# Side-chain replacements at an antibody interface with KaiB

The target is the bacterial circadian clock protein KaiB.

Target sequence: MQSQEKFRLKLYVTDHTLRSRQALVQLQRLCEEQFPNLYELEVVDVLEHPAEARAQRILATPTVVRELPHPIRRIIGDLADVDKVLAGLALHPETKDRGK

Starting antibody Fv, numbered sequentially along each chain: VH: QVKLVESGGGVVQPGRSLRLSCEASGFRDFYYFIHWVRQAPGKGLEWVAVINDVGDFIYYADSVKGRFTISRDNSKNTVFMQMDSLRAEDTAVYYCHRTKNLNNPKNSYWGQGTLVTVSS VL: DIQMTQSPSTLSASVGDRVTITCRASQSISNYLAWYQQKAGKAPKLLIYKASNLESGVPSRFSGSGSETDFTLTISSLQPDDVATYYCQQTDNRPFTFGQGTKVEIK

All structures and effects on binding described here come from computation, not from experiment.

## Heavy-chain CDR2 and the CDR1 loops

The first mutant pairs heavy-chain F57R with light-chain S28I. The phenylalanine rests against target Glu32, while the serine grazes target Gln2 and Ser3. Predicted stability is essentially unchanged, so the starting design stays. The arginine meets target Gln28 and Glu32 and the isoleucine meets Met1 and Ser3, gains perhaps offset by the lost salt bridge between light-chain Arg94 and target Glu32.

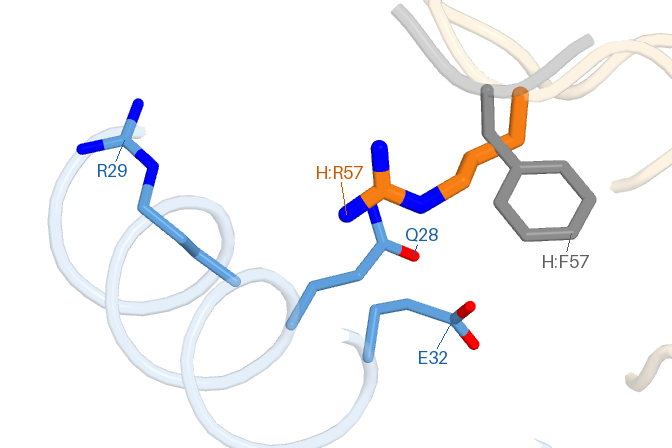
Heavy-chain F57R beside target Gln28, Arg29 and Glu32, with the old side chain gray, the new one orange and target residues blue. Here and below, any dashes link polar atoms that lie close in one sampled model; a bond that most other predictions lack is treated as absent in the text.

Heavy-chain F57D alters the same contact, alongside light-chain Y32W, which replaces a tyrosine that lies against target Lys6 and hydrogen-bonds to Glu40. The pair is predicted to destabilize the complex greatly. No reliable pose emerges, so repulsion between the aspartate and target Glu32, or crowding by the tryptophan, remains conjecture.

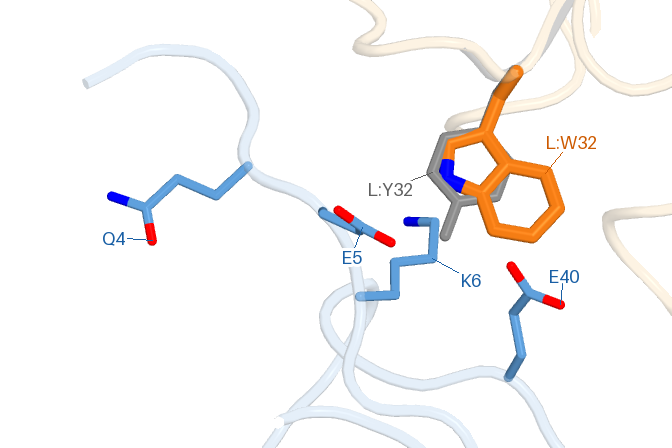
Light-chain Y32W, superimposed on the earlier pose, near target Lys6 and Glu40.

Light-chain Y32D replaces that tyrosine again, now with heavy-chain D56I, at an aspartate that skims target Val25. The modelled complex is about as stable as before, and neither replacement is kept. The new aspartate faces the like charge of target Glu40, and heavy-chain Asp53 loses its salt bridge to target Arg21. The isoleucine may compensate by settling against target Val25, Gln28 and Arg29.

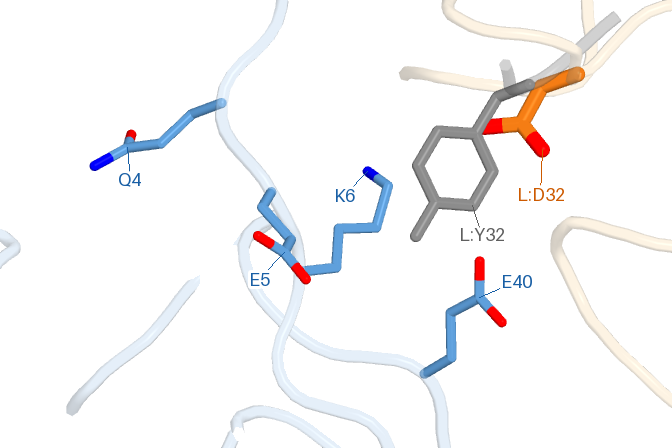
Light-chain Y32D near target Lys6 and Glu40.

Heavy-chain Y31R and N52R replace a tyrosine covering target Leu24, Leu41 and Val43 and an asparagine just within reach of Gln28. This mutant is predicted to destabilize the complex. Although heavy-chain Arg52 contacts target Leu24 and hydrogen-bonds to Gln28, heavy-chain Arg31 retains only target Val43. A charged group probably suits this hydrophobic patch less well than a ring.

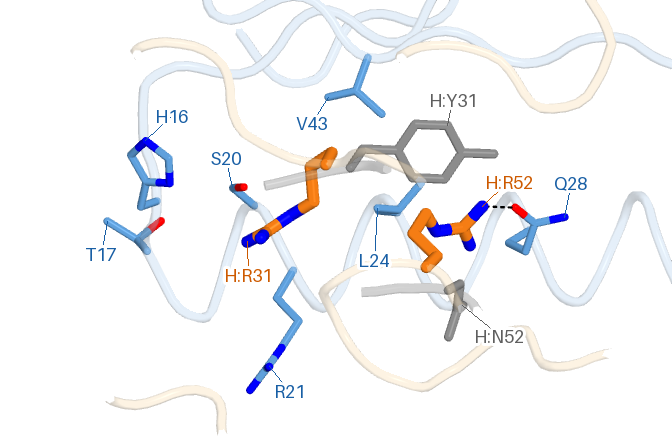
Heavy-chain Y31R and N52R with target Leu24, Gln28 and Val43.

## Light-chain CDR3 and the contacts along the target helix

Heavy-chain D53Q removes the charge paired with target Arg21, and light-chain N93S shortens a side chain hydrogen-bonded to target Asn37. Together they are predicted to stabilize the complex, and this becomes the best design so far. Both new residues make only marginal contact, but heavy-chain Asn52 gains a hydrogen bond to target Gln28, and heavy-chain Asp56 a salt bridge to target Arg29. The benefit may therefore be indirect.

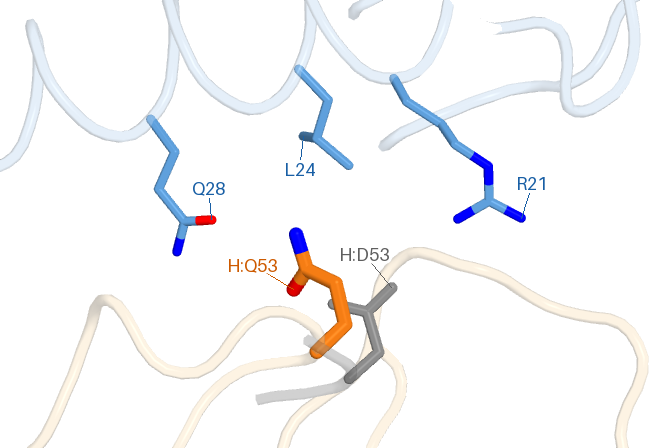
Heavy-chain D53Q with target Arg21, Leu24 and Gln28.

The next mutant combines heavy-chain F30V with light-chain R94S. The phenylalanine nestles among target Val13, His16, Ser20, Arg21 and Leu24, and the arginine pairs with target Glu32. A large destabilization is predicted. The pose is too uncertain to interpret, though losing both a broad nonpolar contact and a charge pair is a plausible cause.

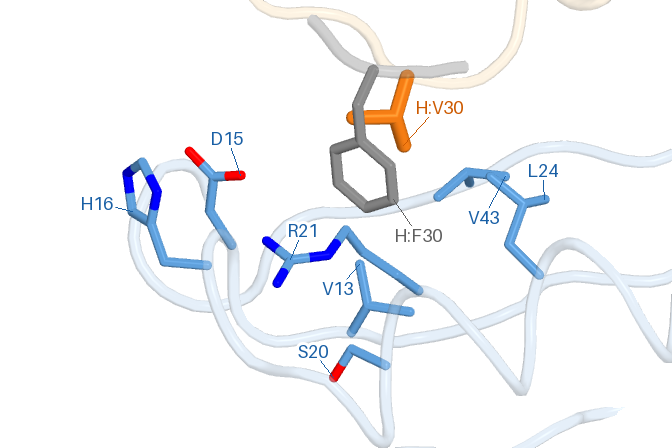
Heavy-chain F30V among target Val13, His16, Arg21 and Leu24.

Heavy-chain F30Y and light-chain R94N alter the same contacts, and they too are predicted to destabilize the complex strongly. The tyrosine hydrogen-bonds to the backbone of target Asp15 but leaves Val13 and Ser20, while the asparagine merely brushes target Asn37. Because the first mutant lost the same salt bridge without net cost, suspicion falls on replacing the phenylalanine, although neither change is tested alone.

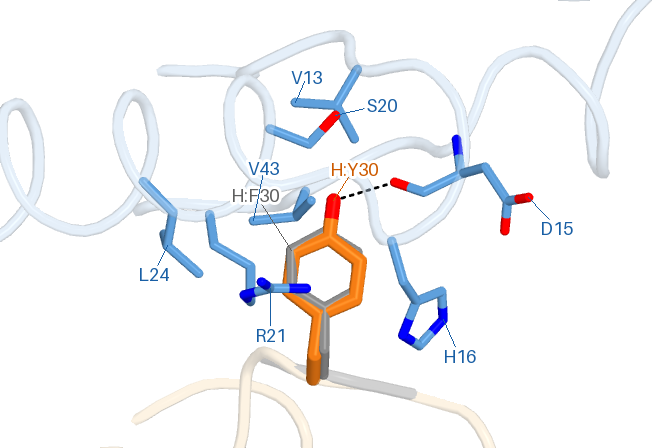
Heavy-chain F30Y with target Val13, Asp15, His16 and Ser20.

Light-chain S30A and D92E replace a serine at the fringe of target Gln4 and an aspartate that holds target Lys6 through a salt bridge and a backbone hydrogen bond. The prediction is neutral, and the pair is set aside. Glutamate preserves both interactions and adds some packing, while alanine scarcely reaches the target, which probably explains the tolerance.

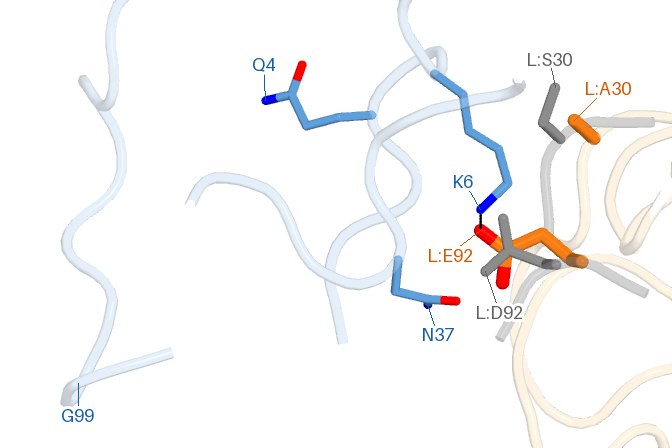
Light-chain D92E and S30A near target Gln4, Lys6 and Asn37.

In heavy-chain F57L with light-chain S93R, the outgoing ring lies on target Glu32 and the outgoing serine hardly reaches target Asn37. The combination is predicted to stabilize the complex and is carried forward. Leucine maintains the ring's contact, and arginine now lies against target Asn37, so its longer reach may contribute.

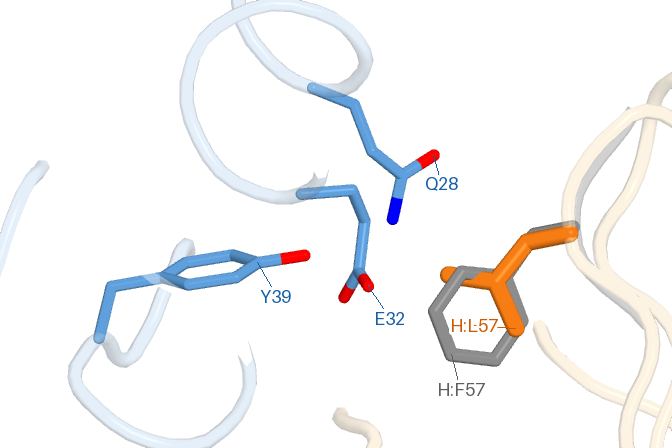
Heavy-chain F57L beside target Gln28, Glu32 and Tyr39.

## The target's strands and amino terminus

Heavy-chain Y31F and N103L come next. The tyrosine covers the hydrophobic patch and hydrogen-bonds to the backbone of target Leu41, while the asparagine leans on target Lys6. Computed stability holds level, leaving the best design so far in place. Both new side chains preserve the packing, which suggests that the ring matters more here than its hydroxyl.

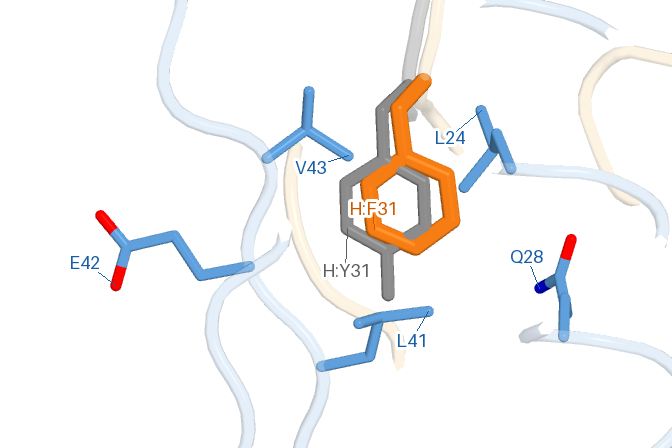
Heavy-chain Y31F with target Leu24, Leu41 and Val43.

Light-chain S28L and Y32K replace a serine against target Ser3 and the tyrosine spanning target Lys6 and Glu40. They are predicted to destabilize the complex. Leucine adds contact with target Met1, and lysine forms a salt bridge to Glu40 but loses Lys6. Light-chain Lys50 meanwhile loses its own bridge to target Glu40, so the new charge may simply displace an existing partner.

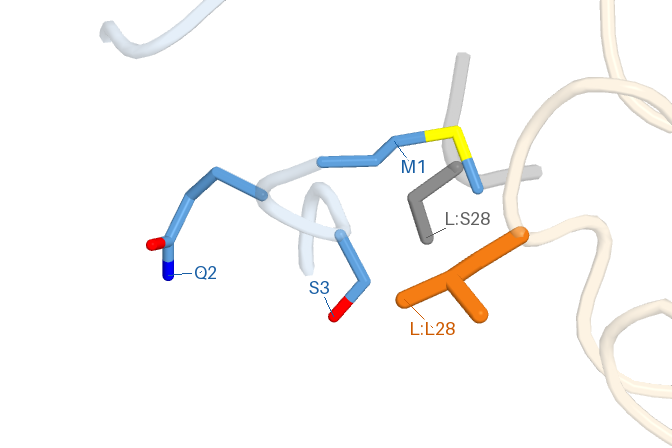
Light-chain S28L beside target Met1, Gln2 and Ser3.

## The heavy-chain loops around target Gln28

Heavy-chain F33Y adds a hydroxyl to a ring that only grazes target Gln28, while heavy-chain N103S shortens the residue against target Lys6. This mutant is predicted to stabilize the complex and becomes the best design so far. The tyrosine hydrogen-bonds to target Gln28, the serine keeps the Lys6 contact, and the pose shifts. Heavy-chain Arg28 and Asp29 gain hydrogen bonds to the target's Glu48 backbone and His49, respectively, as heavy-chain Phe30 leaves target Arg21 and Leu24. The new polar contacts may outweigh that lost packing.

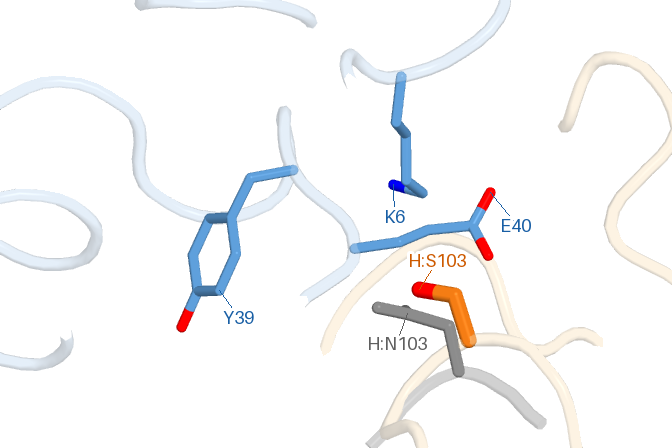
Heavy-chain N103S near target Lys6, Tyr39 and Glu40.

Heavy-chain L57F restores the original ring where leucine touches target Gln28 and Glu32, and heavy-chain Y59L replaces a tyrosine without a consistent partner. Further stabilization is predicted, and both are retained. The phenylalanine keeps the same neighbors, the new leucine skims target Glu32, and heavy-chain Tyr33 now also presses against target Gln28. These small contact changes do not clearly explain the gain.

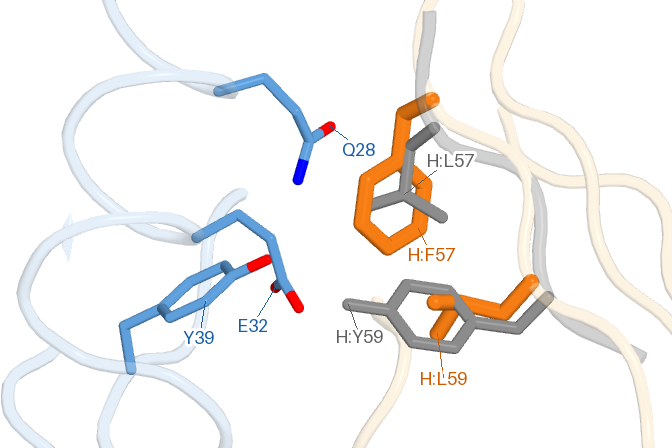
Heavy-chain L57F and Y59L with target Gln28, Glu32 and Tyr39.

Heavy-chain N52F and V54S replace an asparagine hydrogen-bonded to target Gln28 and a valine seated on target Arg21, Leu24 and Val25. The pair is predicted to destabilize the complex. The phenylalanine reaches target Leu24 and Val43, but its ring cannot supply the hydrogen bond, and serine retains little of the valine's packing. Either loss could be responsible.

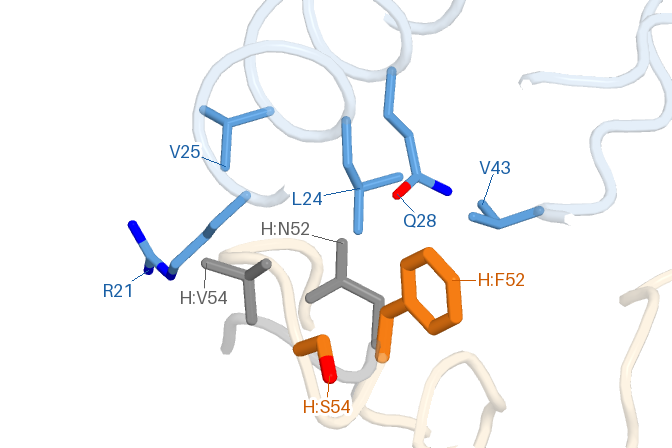
Heavy-chain N52F and V54S with target Arg21, Leu24, Val25, Gln28 and Val43.

Heavy-chain Y31K and Y33W replace two tyrosines. The former now covers target Val13, Leu24 and Val43 and bonds to the Asp15 backbone, while the latter bonds to target Gln28. The predicted effect is a large destabilization. Lysine forms a salt bridge with target Glu48 but keeps only Val43 of the patch. Tryptophan still touches target Gln28, yet neither it nor heavy-chain Asn52 hydrogen-bonds there. The new charge pair apparently cannot repay these losses.

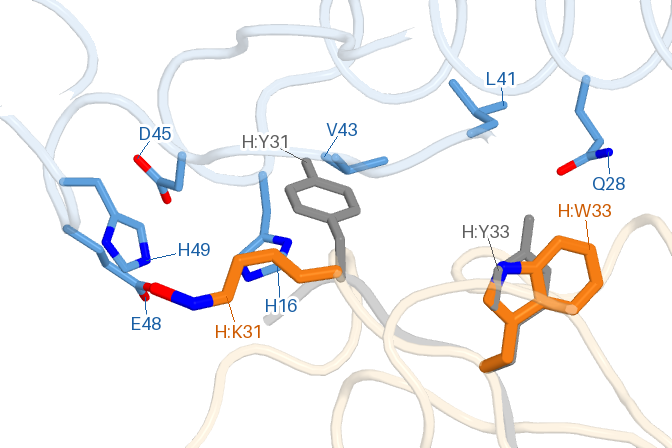
Heavy-chain Y31K and Y33W near target Gln28, Val43 and Glu48.

## The interface as a whole

The best design overall carries heavy-chain F33Y, D53Q, Y59L and N103S with light-chain N93R. Relative to the start, these replacements are predicted to stabilize the complex greatly, and the interface is modelled with confidence.

Final sequence: VH: QVKLVESGGGVVQPGRSLRLSCEASGFRDFYYYIHWVRQAPGKGLEWVAVINQVGDFILYADSVKGRFTISRDNSKNTVFMQMDSLRAEDTAVYYCHRTKNLSNPKNSYWGQGTLVTVSS VL: DIQMTQSPSTLSASVGDRVTITCRASQSISNYLAWYQQKAGKAPKLLIYKASNLESGVPSRFSGSGSETDFTLTISSLQPDDVATYYCQQTDRRPFTFGQGTKVEIK

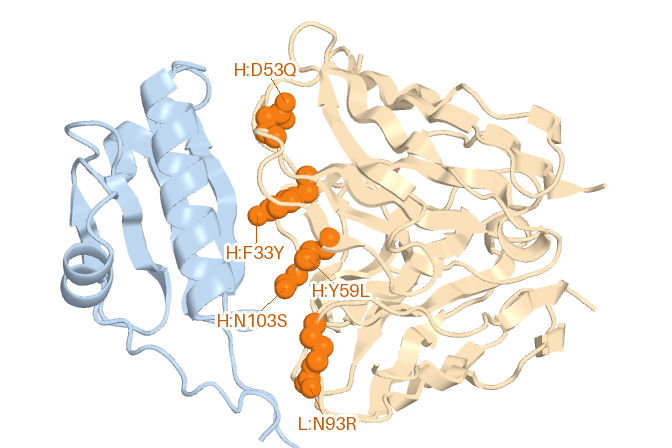
The final complex, with KaiB pale blue, the antibody pale orange and side chains that differ from the start as orange spheres.

Because replacements come in pairs, preferences at single positions are inferences. On the heavy chain, the predictions favor phenylalanine at position 30, beside target His16, and an aromatic ring at 31, over target Leu24 and Val43. They also favor hydrogen-bonding side chains at 33 and 52 for target Gln28, a nonpolar residue such as valine at 54, and phenylalanine or leucine at 57.

On the light chain, they favor an acid at 92 for target Lys6, arginines at 93 and 94 toward target Asn37 and Glu32, and keeping Tyr32 and Lys50 beside target Glu40. They weigh against positive charge at heavy-chain 31, negative charge at heavy-chain 57, and tryptophan or lysine at light-chain 32. More generally, they discourage trading established packing for a new salt bridge.